# Nanobody replacements against a GTP cyclohydrolase

The surface this nanobody covers on GTP cyclohydrolase from Undibacterium comprises a helical stretch, a short loop and a strand. The helical part mixes small nonpolar side chains with charged ones, and the strand offers backbone groups for hydrogen bonding. All structures and binding changes here are computed predictions, and none is confirmed by measurement.

Target sequence: MHYFLILVNYIRPLSEVDSHLQAHRDFLKTHYDAGHFLMSGARHPRDGGVILAQAPDVDTVAQWMKHDPFSVASVAEYQIIQWQASMSAAGWPLPEQAV

Starting nanobody: EVQLVESGGGVVQPGGSLRLSCAASGSISRIESMAWYRQAPGKQRELVALIIDPDETKSADSVKGRFTISRVNAKDTVYLQMNSLRPEDTALYYCYMSIFRNLRIRGYWGQGTLVTVSS

Numbering runs sequentially along each chain and follows no antibody scheme. At the start, the binder's CDR3 lies along target residues E77 to I80, while CDR1 and CDR2 meet the helical surface at target D59, K66, H67 and V72. Each mutant is built on and compared with the reference, meaning the best design so far.

## Mutant 1: L103→N

Summary for L103→N: a predicted improvement. In CDR3, leucine rests against target V58 while its backbone hydrogen-bonds to the backbone of target I80. Asparagine keeps that bond and gives up the nonpolar contact, so the contacts do not explain the gain. This mutant becomes the reference.

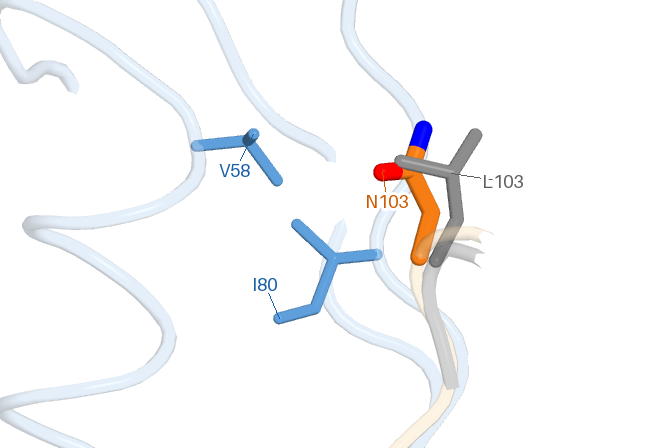
L103→N beside target V58 and I80, with the old side chain in gray, the new one in orange and target residues in blue. The close-ups each come from a single predicted structure, whose polar contacts are dashed; the text counts only contacts that most of the models share.

## Mutant 2: D53→L

Note on D53→L: predicted binding stays put. The CDR2 aspartate forms a salt bridge with target K66, whereas leucine hydrogen-bonds to it through the backbone. Binder E32 picks up a salt bridge to the same lysine, which may compensate. The reference keeps D53.

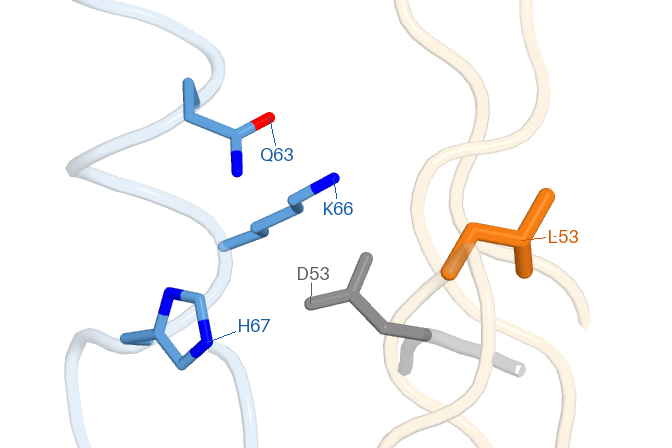
D53→L with target Q63, K66 and H67.

## Mutant 3: R30→K

Relative to the reference, R30→K is expected to bind about the same. The CDR1 arginine forms a salt bridge with target D59, while lysine, despite its matching charge, makes no lasting contact. That bridge appears to contribute little. The replacement is not kept.

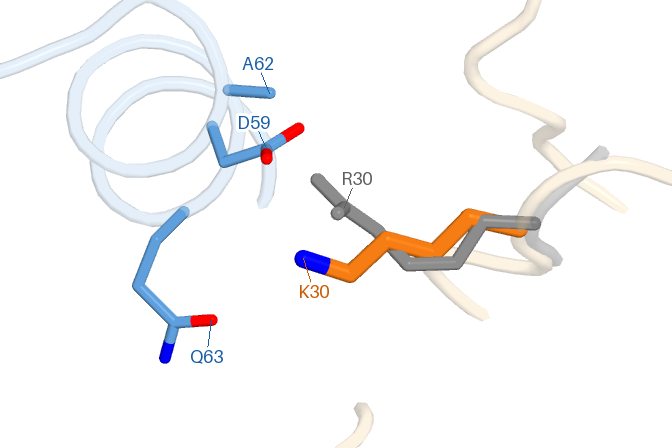
R30→K with target D59, A62 and Q63.

## Mutant 4: Y96→W

Summary for Y96→W: a neutral change in the prediction. Either aromatic ring sits against S74 in the target's loop, and the small serine probably offers the larger ring little extra surface. Binder Y96 stays.

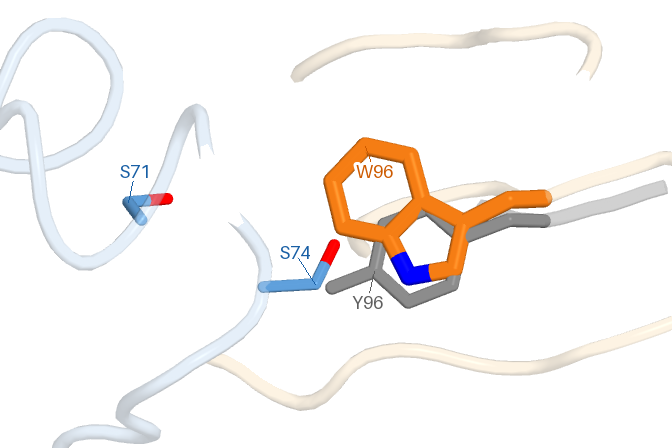
Y96→W near target S71 and S74.

## Mutant 5: D53→E

Note on D53→E: computed binding holds steady. The longer acid trades the salt bridge with target K66 for a hydrogen bond from its backbone. Binder E32 again pairs with that lysine, and binder N103 gains contact with target V58. Position 53 seems tolerant of both size and charge, and the reference is unchanged.

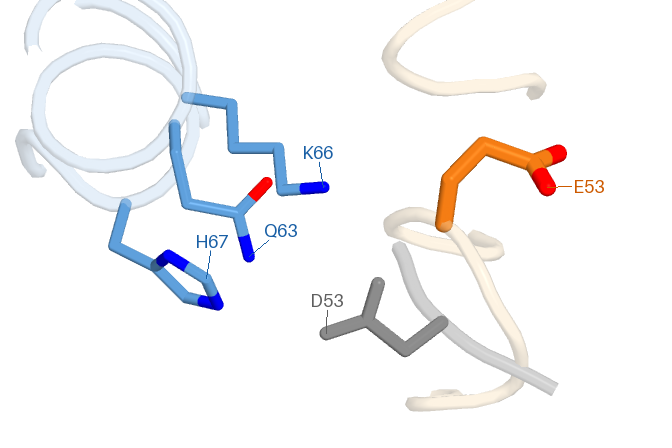
D53→E with target Q63, K66 and H67.

## Mutant 6: E56→D, R104→E and R106→E

Relative to the reference, the mutant with E56→D, R104→E and R106→E is predicted to bind far worse. The shorter D56 loses the hydrogen bond to target H67 and only grazes it. E104 still lies against target Q79 but lacks arginine's hydrogen bond, and E106 puts a negative charge beside target E77.

Charge repulsion and lost hydrogen bonds are plausible causes, although their shares cannot be separated. None of these replacements is carried forward.

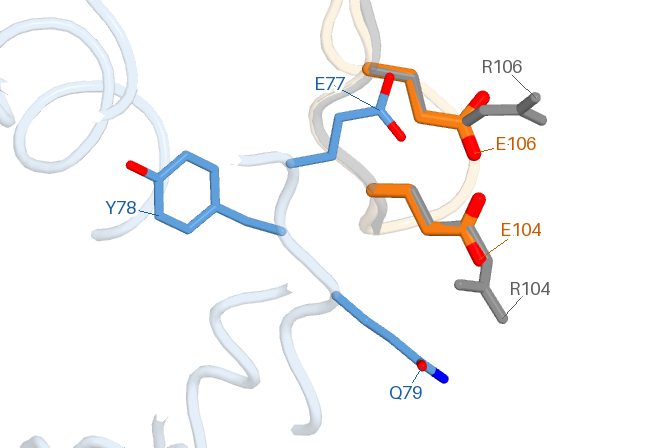
R104→E and R106→E along target E77, Y78 and Q79.

## Mutant 7: R106→T

Summary for R106→T: no appreciable change is predicted. Threonine contacts target E77 as arginine does, and binder E32 gains a salt bridge with target K66. A positive charge at binder position 106 looks unnecessary, even next to an acid. The reference retains R106.

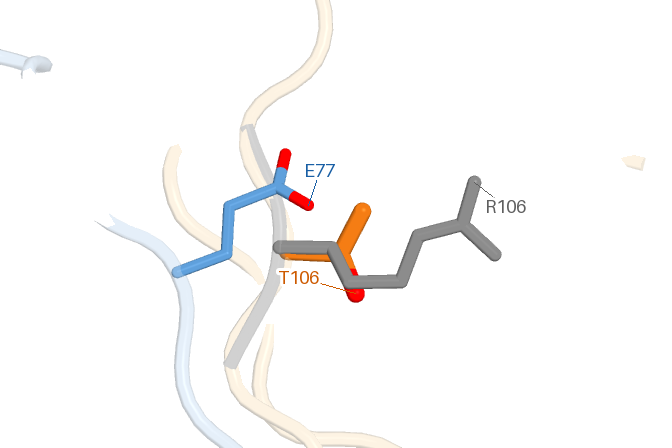
R106→T beside target E77.

## Mutant 8: R30→H, I52→Y and F100→V

Note on R30→H, I52→Y and F100→V: predicted binding drops sharply. In the reference, R30 pairs with target D59, I52 lies against target K66 and H67, and F100 covers target V58 and A62.

The mutant cannot be placed reliably on the target, so its contacts are unknown. Tyrosine might crowd the helix, or valine might leave a gap, but no single replacement can be blamed. All are dropped.

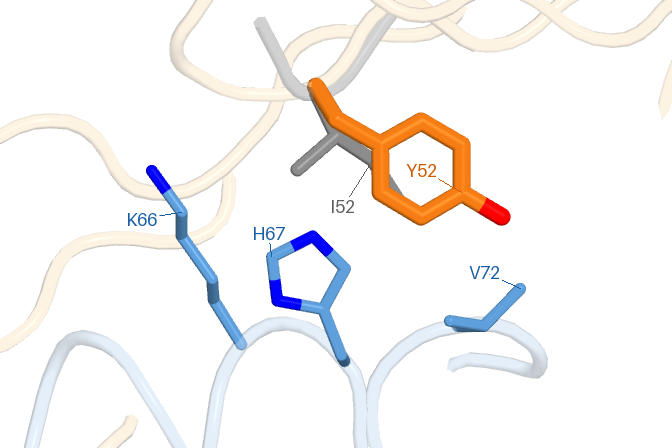
I52→Y, with the mutant laid onto the reference pose, near target K66, H67 and V72.

## Mutant 9: R106→V

Relative to the reference, R106→V is modelled as binding about equally well. Valine preserves the contact with target E77 without any charge or polar group. Together with threonine, it suggests that simple contact suffices here. The reference stands.

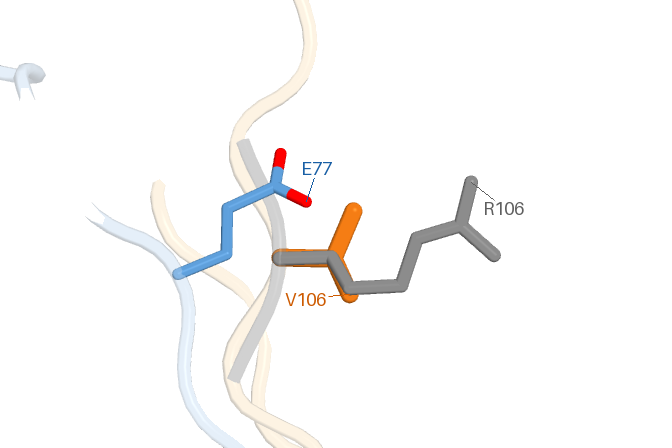
R106→V beside target E77.

## Mutant 10: E32→L

Summary for E32→L: a computed improvement. Both side chains at this CDR1 position lie against target K66. Leucine may suit the hydrocarbon stem of that lysine better, and it avoids the cost of partly burying a charge. The gain comes even though binder R30 loses its salt bridge to target D59. The new reference carries L32 and N103.

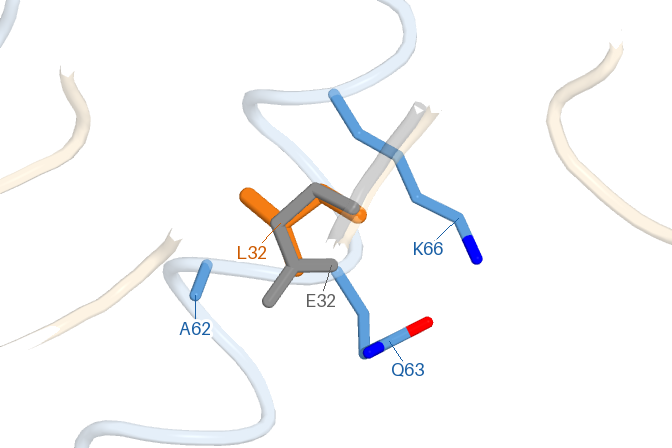
E32→L with target A62, Q63 and K66.

## Mutant 11: R30→L, K58→R and N103→Y

Note on R30→L, K58→R and N103→Y: expected binding stays level. Binder R30 only brushes target D59 and Q63, and leucine only brushes Q63. At binder position 58, either basic residue is at the edge of contact with target V72.

Y103 keeps the backbone bond to target I80 and adds side-chain contact with target V58 and I80, while binder F100 loses touch with target D59. The added contact brings no net benefit in this combination, and the reference is unchanged.

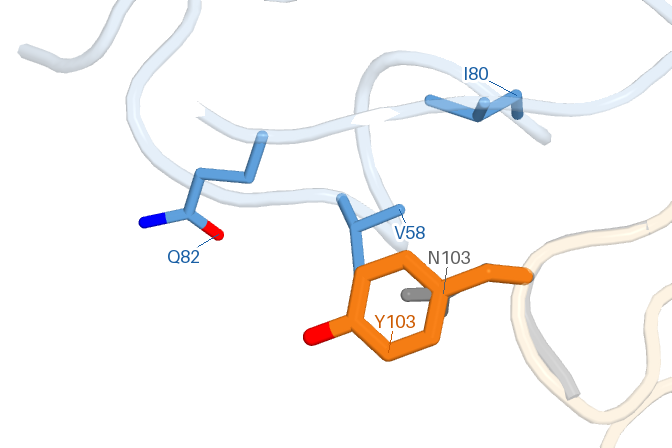
N103→Y with target V58, I80 and Q82.

## Mutant 12: R30→L, S98→R and F100→L

Relative to the reference, the mutant with R30→L, S98→R and F100→L is predicted to bind better. In CDR3, S98 scarcely reaches target S71. Arginine lies against that serine and hydrogen-bonds to its side chain and to the backbone of target S71 and A76. L30 now settles against target Q63, while L100 keeps target A62 but gives up phenylalanine's contacts with target V58 and D59.

Elsewhere, the hydrogen bond to target S74 passes from binder Y37 to Y96, and binder L50 leaves target V72. The arginine's bonds are a plausible source of the gain, though this mutant alone cannot establish that. All three replacements enter the reference.

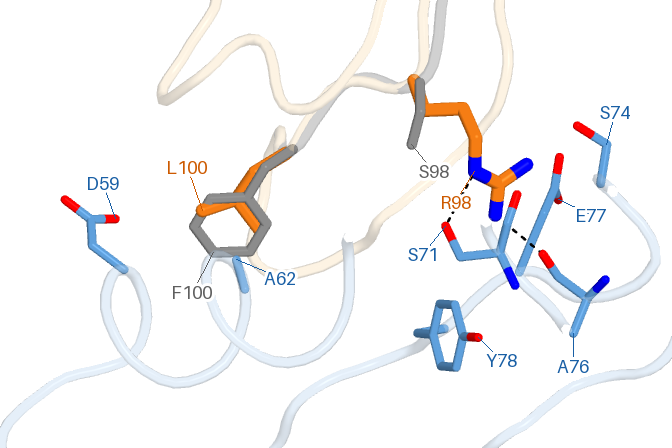
F100→L and S98→R with target D59, A62, S71, S74 and A76 to Y78.

## Mutant 13: E56→D, R98→K and N103→Y

Summary for E56→D, R98→K and N103→Y: a predicted setback. D56 again falls short of hydrogen-bonding to target H67. K98 touches target S71 and bonds to target S74, but loses arginine's bonds to S71 and A76, and binder Y96 loses its hold on S74. Y103 keeps its backbone bond and again contacts target V58 and I80.

The lost polar contacts probably outweigh the new ones, with the blame unresolved among the replacements. None is kept.

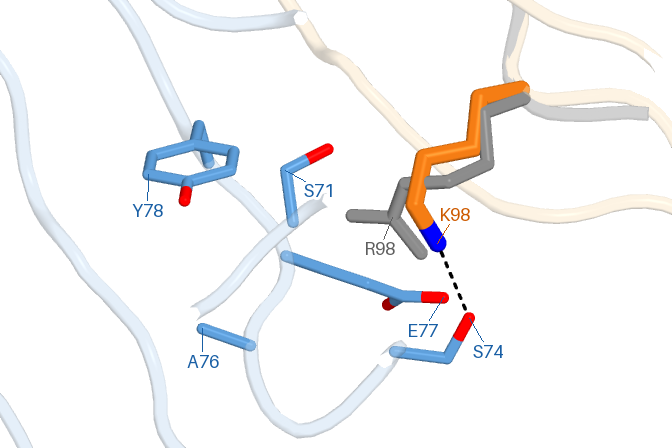
R98→K with target S71, S74, A76, E77 and Y78.

## Mutant 14: D53→L

Note on D53→L: modelled binding is about unchanged. The salt bridge to target K66 again gives way to a backbone hydrogen bond, and binder Y37 regains its bond to target S74. This time the binder has no E32 to compensate, which suggests that the bridge itself is dispensable. The reference keeps D53.

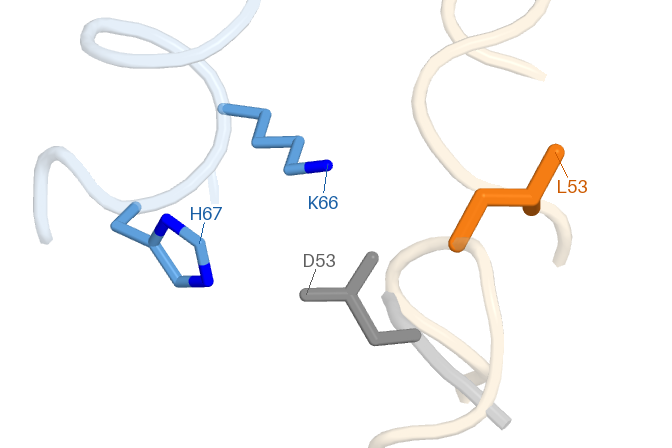
D53→L with target K66 and H67.

## Mutant 15: R98→V

Relative to the reference, R98→V is expected to bind worse. The short, nonpolar valine hardly reaches target S71 and cannot replace the hydrogen bonds to target S71 and A76. Binder G107 also loses its backbone bond to target E77.

A new salt bridge from binder R106 to target E77 and contact between binder I105 and target M65 do not make up the difference. This isolated replacement supports a contribution from R98, which stays.

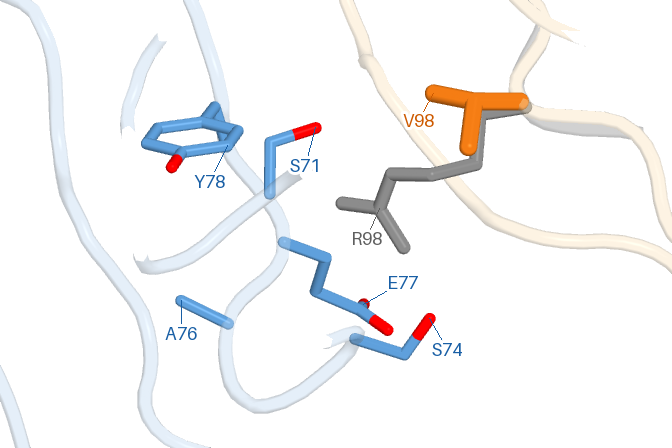
R98→V with target S71, S74, A76, E77 and Y78.

## Mutant 16: G107→L

Summary for G107→L: a large predicted setback. Leucine keeps this CDR3 position's backbone bond to target E77 and adds contact with target I11 and E77, while binder Y96 no longer rests against target S74. Those changes alone hardly explain so large a loss. Glycine may permit a backbone shape or close approach that a bulky side chain disturbs. The reference keeps G107.

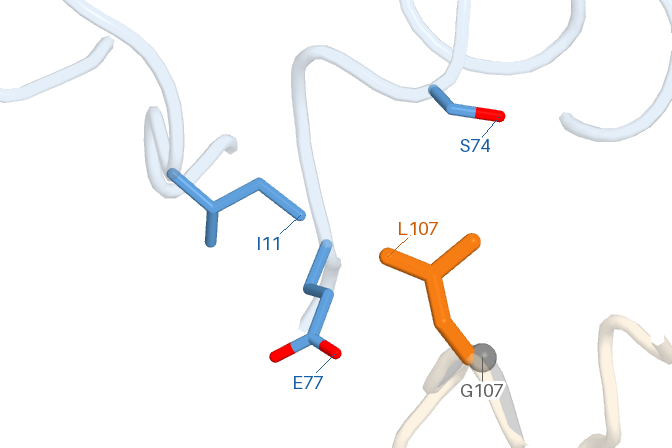
G107→L with target I11, S74 and E77.

## The resulting design

The best design is mutant 12, which carries R30→L, E32→L, S98→R, F100→L and L103→N. It is predicted to bind far better than the starting nanobody, and its interface is modelled with confidence.

Final sequence: EVQLVESGGGVVQPGGSLRLSCAASGSISLILSMAWYRQAPGKQRELVALIIDPDETKSADSVKGRFTISRVNAKDTVYLQMNSLRPEDTALYYCYMRILRNNRIRGYWGQGTLVTVSS

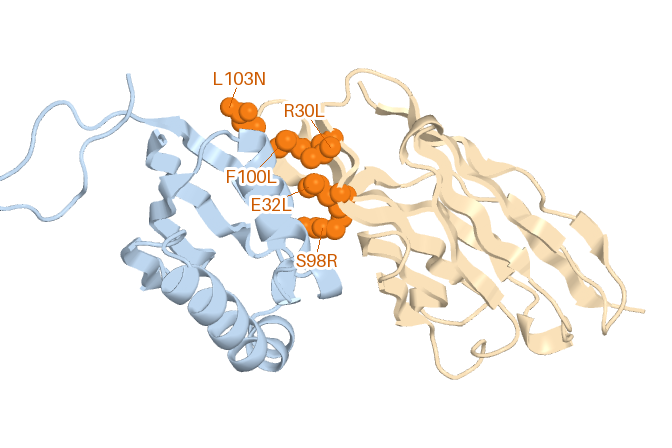
The whole final complex, with the target in pale blue, the binder in pale orange and side chains that differ from the start as orange spheres.

## What this target wants from a binder

The predictions favor a CDR3 that holds the target strand through its backbone, with binder N103, I105 and G107 bonding to target I80, Y78 and E77, respectively. Asparagine is preferred to leucine at 103, for unclear reasons. At 98 they favor arginine, probably because its long side chain delivers hydrogen bonds to target S71 and A76.

On the helical surface, the favored design is largely nonpolar. Binder L32 meets target A62 and K66 and helps on its own, whereas L30 and L100 are supported only as part of a combination. The design also retains I52 against target K66 and H67, an aromatic residue at 96 beside target S74, and hydrogen bonds from E56 to target H67 and from R104 to target Q79, though their individual worth is not isolated.

Salt bridges to target D59 and K66 appear optional, and binder positions 53 and 106 accept varied side chains. The predictions argue directly against a bulky leucine at 107 and a short, nonpolar valine at 98. Less certainly, because the evidence comes from combined replacements, they disfavor shortening binder E56, placing acids at 104 and 106, and introducing H30, Y52 and V100 together.